User: My target is the WGR domain of tankyrase, a poly [ADP-ribose] polymerase from Caenorhabditis elegans.

Target: GLVSFCDETQQYFDVLMNKTDLMYGRCGFHNFYRMQIIKRRDAELFILFTNWGRIGSGMGEFQTTPFNSLELAAKEFKSIFKSKSGNEWAPLANFRDMPKKY

Starting minibinder: GLEEEIQRLIRRLRRQGWSVQRDKDGNLYAYPPGYRPRLKNSFKIKADPPFQIYVLRLMLEDPEFFAAFFNN

What is the site like?

Model: The binder's third strand pairs with an exposed target strand at F62 and T64. Its second and third helices cover a hydrophobic patch including target L45, I47, F49 and P66, and charged target residues R40 and E61 offer salt bridges. All structures and outcomes here are computed, not measured.

User: What does Q21Y+S42A do to the binder?

Model: Predicted binding is slightly weaker, so the start remains the parent sequence. Binder A42 keeps the strand pairing but lacks serine's hydrogen bond to target Q63. Position 21, in the first strand, makes no lasting contact either way. The two effects cannot be separated.

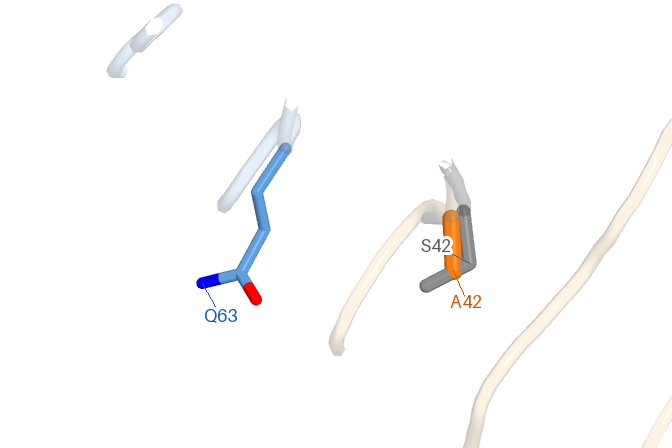
S42A beside target Q63, with the old side chain gray, the new one orange and the target blue. Here and below, any dashes link polar atoms that lie close in one sampled model; the text counts only contacts that most of the models share.

User: And Y54H+N72W?

Model: This mutant is predicted to bind worse. The binder's terminal W72 reaches target F49, N51, M59 and F62, but H54, in the second helix, loses tyrosine's hydrogen bond to the target E44 backbone. Histidine may be too short to span that gap.

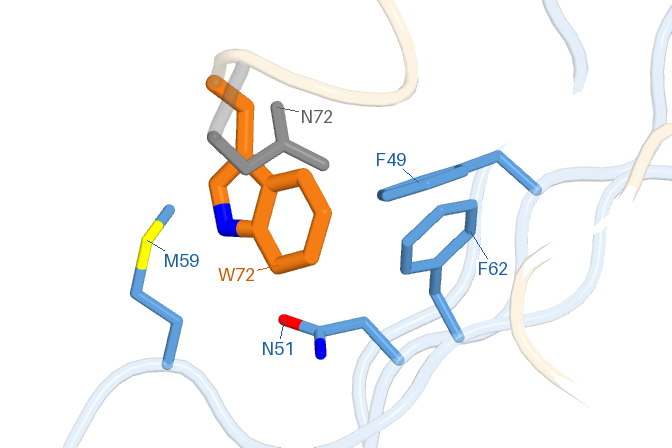
N72W with target F49, N51, M59 and F62.

User: What about R38D+S42A+P50E+Y54K?

Model: It scores below the parent sequence. Binder D38 loses the loop's salt bridge to target E61, and A42 the hydrogen bond to target Q63. Binder K54 still reaches the target E44 backbone, while position 50 stays off the interface. Repulsion between the new aspartate and target E61 may contribute.

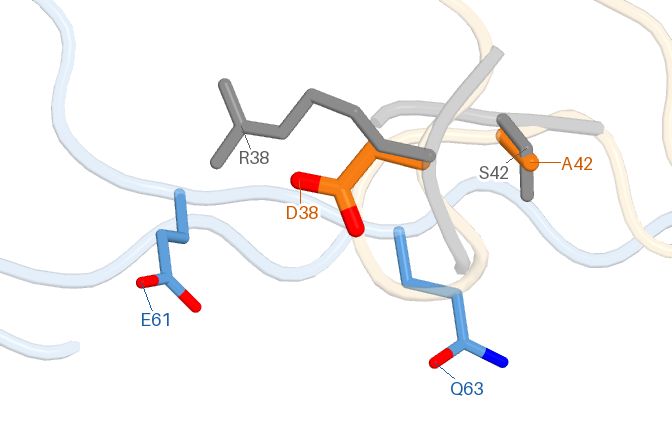
S42A and R38D with target E61 and Q63.

User: How does S42T+L58Q fare?

Model: Predicted binding is stronger, and this becomes the parent sequence. In the second helix, binder Q58 still lies against target L45 and trades contact with target A43 for a hydrogen bond to target R40. Binder T42 keeps the backbone pairing without serine's bond to target Q63. Threonine generally suits strands, but either mutation could be responsible.

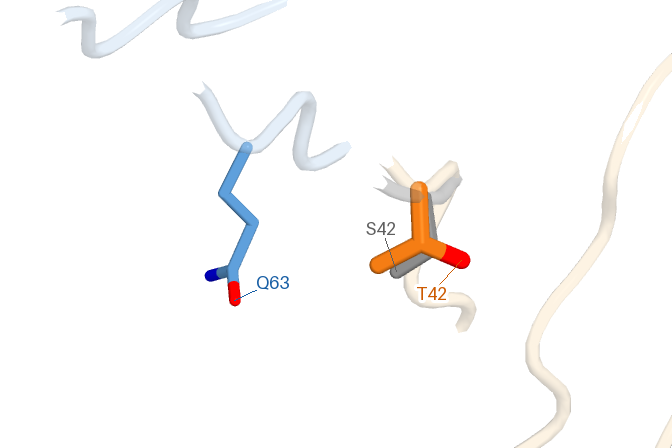
S42T beside target Q63.

User: What happens with K40R+F65W?

Model: Predicted binding is about the same, so neither is kept. Binder R40 preserves lysine's salt bridge to target E61 but leaves target W52. In the third helix, W65 covers much the same surface as phenylalanine, except for target I38.

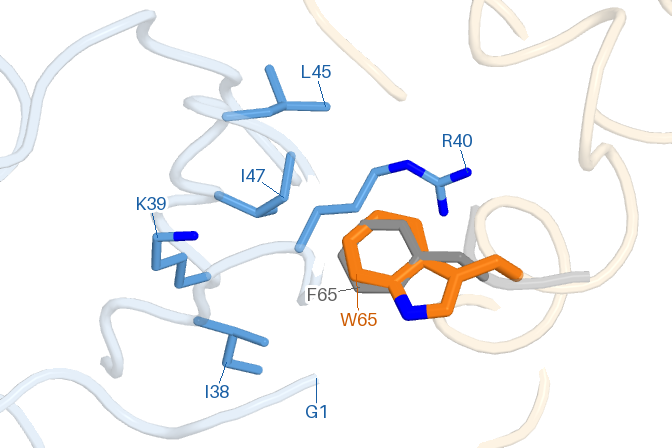
F65W with target G1, I38, K39, R40, L45 and I47.

User: And T42K+K44D+V55F+F69W?

Model: The mutant is less likely to bind, by the model. Binder K42 and D44 keep the strand pairing, F55 adds target L45, and W69 touches the same residues as phenylalanine. However, binder F43 and I45 lose target I47 and P66, respectively. The bulkier rings may displace these neighbours, though no mutation is isolated.

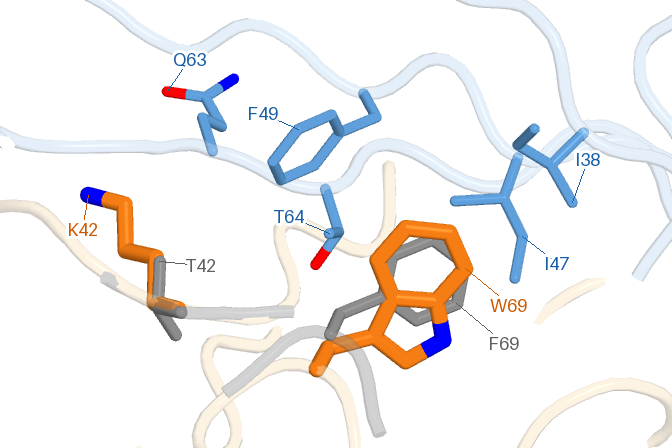
F69W and T42K with target I38, I47, F49, Q63 and T64.

User: What does N41V+T42Q do?

Model: It is predicted to bind more weakly. Binder V41 rests against target F62 without asparagine's hydrogen bonds to that backbone. Yet binder Q42 gains bonds to target F62 and Q63, so the contacts do not clearly explain the decline.

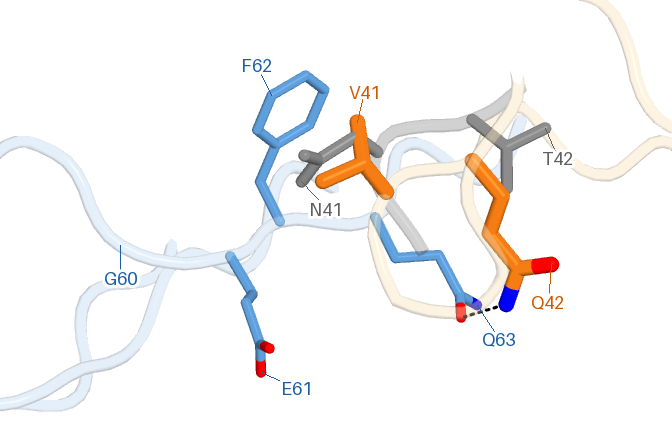
N41V and T42Q along target G60, E61, F62 and Q63.

User: How about K24S+T42A+P50E+Q58L?

Model: It scores level with the parent sequence, which stays. Binder positions 24 and 50 remain outside the interface, and A42 still pairs with target T64. Binder L58 keeps target L45 but cannot hydrogen-bond to target R40, suggesting that bond is dispensable here.

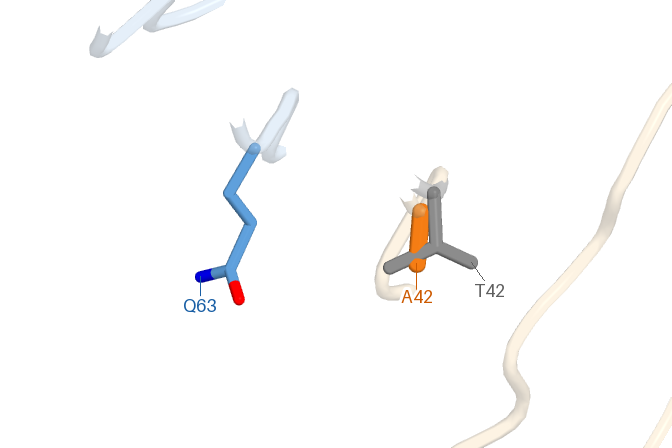
T42A beside target Q63.

User: And K40R+F43I+F65W?

Model: This mutant is predicted to bind slightly better and becomes the parent sequence. In the pairing strand, binder position 43 moves from target I47 and T64 to P66. Binder R40 still touches target W52 and E61, without the salt bridge, and W65 stays over target R40 and I47. Since K40R+F65W alone is neutral, the small gain points to F43I in this combination, perhaps because isoleucine favors strands and fits against proline.

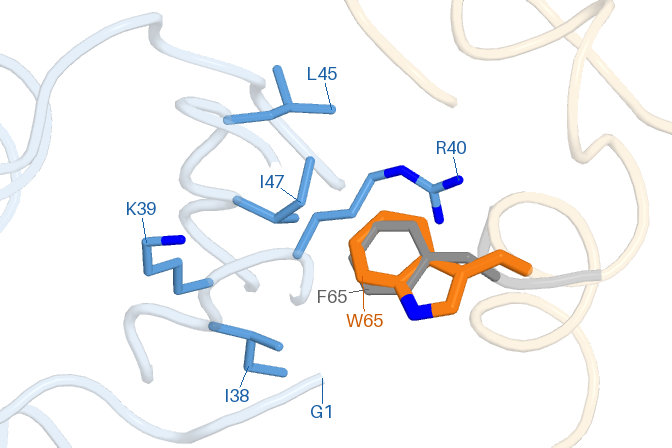
F65W among target G1, I38, K39, R40, L45 and I47.

User: What comes of N41R+E61A+W65Y?

Model: Predicted binding hardly changes, so the parent sequence stands. Binder R41 forms a salt bridge with target E61 and hydrogen-bonds to the target backbone at G60 instead of F62. Binder Y65 keeps target R40 and I47 but loses G1. The binder's own position 61 has no stable contact before or after.

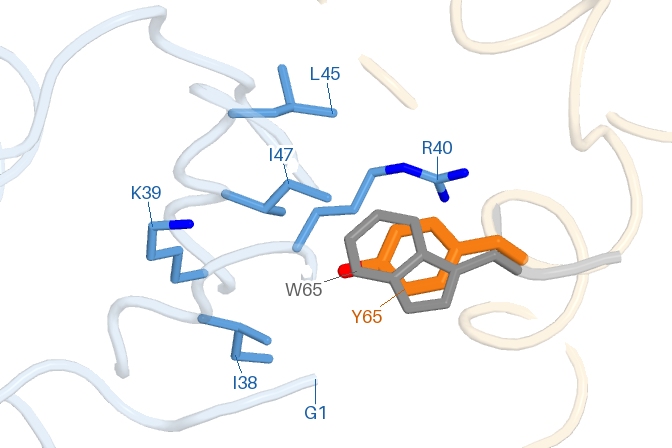
W65Y with target G1, I38, K39, R40, L45 and I47.

User: What about Y31W+N41R?

Model: It scores about the same and is not carried forward. Binder position 31, in the second strand, stays clear of the target. Binder R41 again engages target G60 and E61, but binder R40 leaves target W52 and T42 loses a bond to target T64, possibly offsetting that.

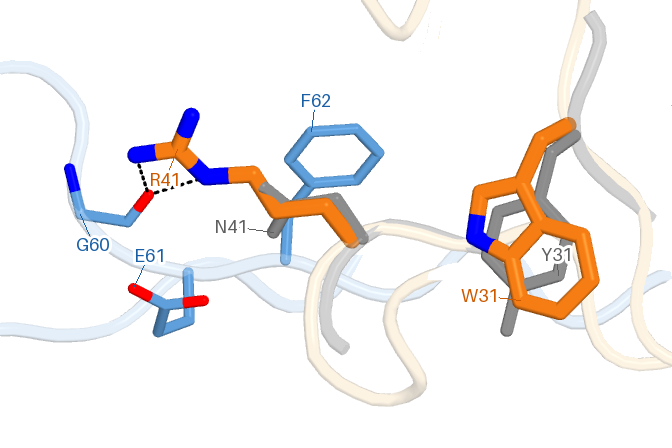
N41R and Y31W, with target G60, E61 and F62.

User: And N41F+K44L+I45H?

Model: The model finds it about as likely to bind, leaving the parent sequence unchanged. Binder F41 lies against target E61 and F62 without asparagine's hydrogen bond, and H45 meets target T65. Binder L44 loses its pairing with target T64, while binder I43 gains a backbone bond there, which may compensate.

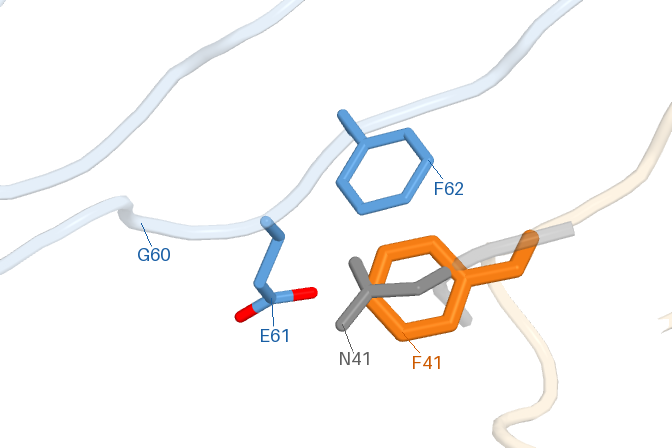
N41F beside target G60, E61 and F62.

User: How does N41R+K46L+P50H+F51L fare?

Model: It is predicted to bind more tightly and becomes the parent sequence. Binder loop residue L46 settles against target T65 and F67, where lysine only grazes target L72. Binder R41 spreads across target M59 to F62, bonding to the G60 backbone. Binder L51 keeps target F67 and N68 but releases P66, and H50 makes no lasting contact. Other N41R mutants are neutral, so the added hydrophobic contact at 46 is a plausible, unproven cause.

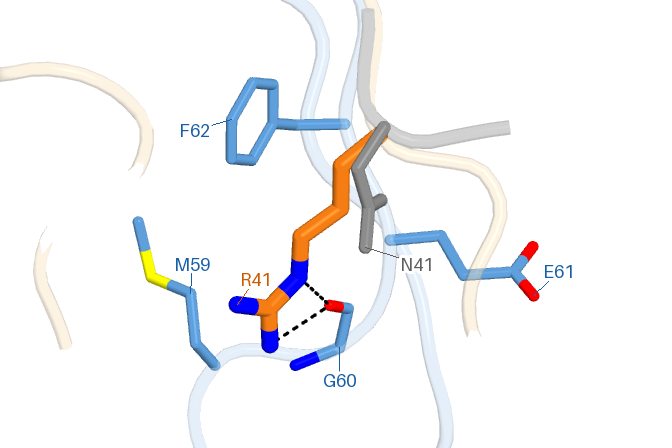
N41R with target M59, G60, E61 and F62.

User: What does T42S+Q58L+W65Y do?

Model: Predicted binding is similar, and the parent sequence stays. Binder S42 adds a hydrogen bond to target Q63, L58 gives up the one to target R40, and Y65 loses target I47. These exchanges may cancel or simply matter little.

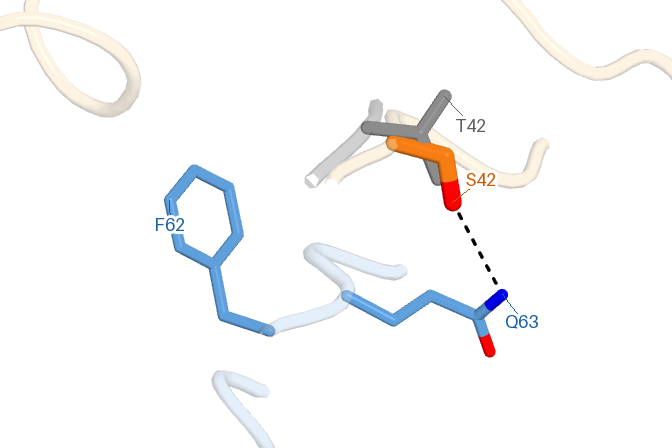
T42S beside target F62 and Q63.

User: And Q21R+T42S+Y54K?

Model: It scores on a par with the parent sequence and is not kept. Binder K54 loses tyrosine's packing but retains the bond to the target E44 backbone and adds one to target N68, suggesting that reach matters more than the ring. Binder S42 preserves the pairing, and R21 remains off the interface.

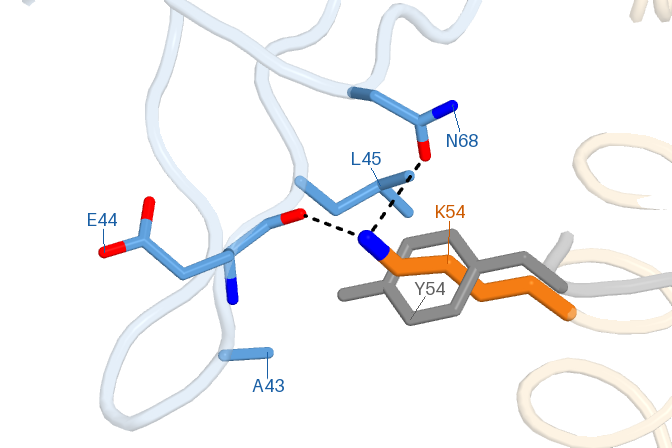
Y54K with target A43, E44, L45 and N68.

User: Which design is best overall?

Model: The one carrying K40R+N41R+S42T+F43I+K46L+P50H+F51L+L58Q+F65W. It is predicted to bind far better than the start, with a confidently modelled interface.

Sequence: GLEEEIQRLIRRLRRQGWSVQRDKDGNLYAYPPGYRPRLRRTIKILADPHLQIYVLRQMLEDPEWFAAFFNN

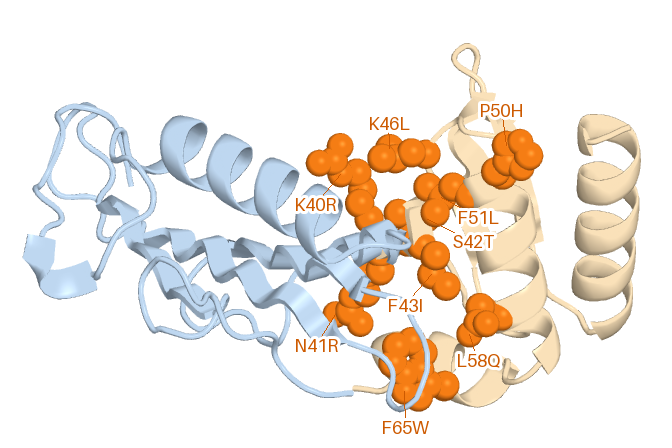
The final complex, with the target pale blue, the binder pale orange and side chains that differ from the start as orange spheres.

User: So what does this target want from a binder?

Model: The predictions favor backbone pairing from binder positions 40, 42 and 44 to target F62 and T64. Threonine suits 42, though serine and alanine also appear in neutral mutants. Arginine at 41 fits beside target G60 and E61, without a demonstrated benefit of its own.

Around that strand, they favor hydrophobic cover: binder I43 and V55 on target P66, leucines at 46 and 51 on target F67, and binder W65, F66, F69 and F70 across target L45, I47, F49 and F62. At the rim, they favor a long hydrogen-bond donor at binder 54 for the target E44 backbone, with binder D62 and the more replaceable Q58 facing target R40.

The changes to avoid are an acid at binder 38, histidine at 54, N41V+T42Q, and larger rings at 55 and 69 alongside T42K+K44D. Each warning comes from combined mutations, so the blame on any single one remains uncertain.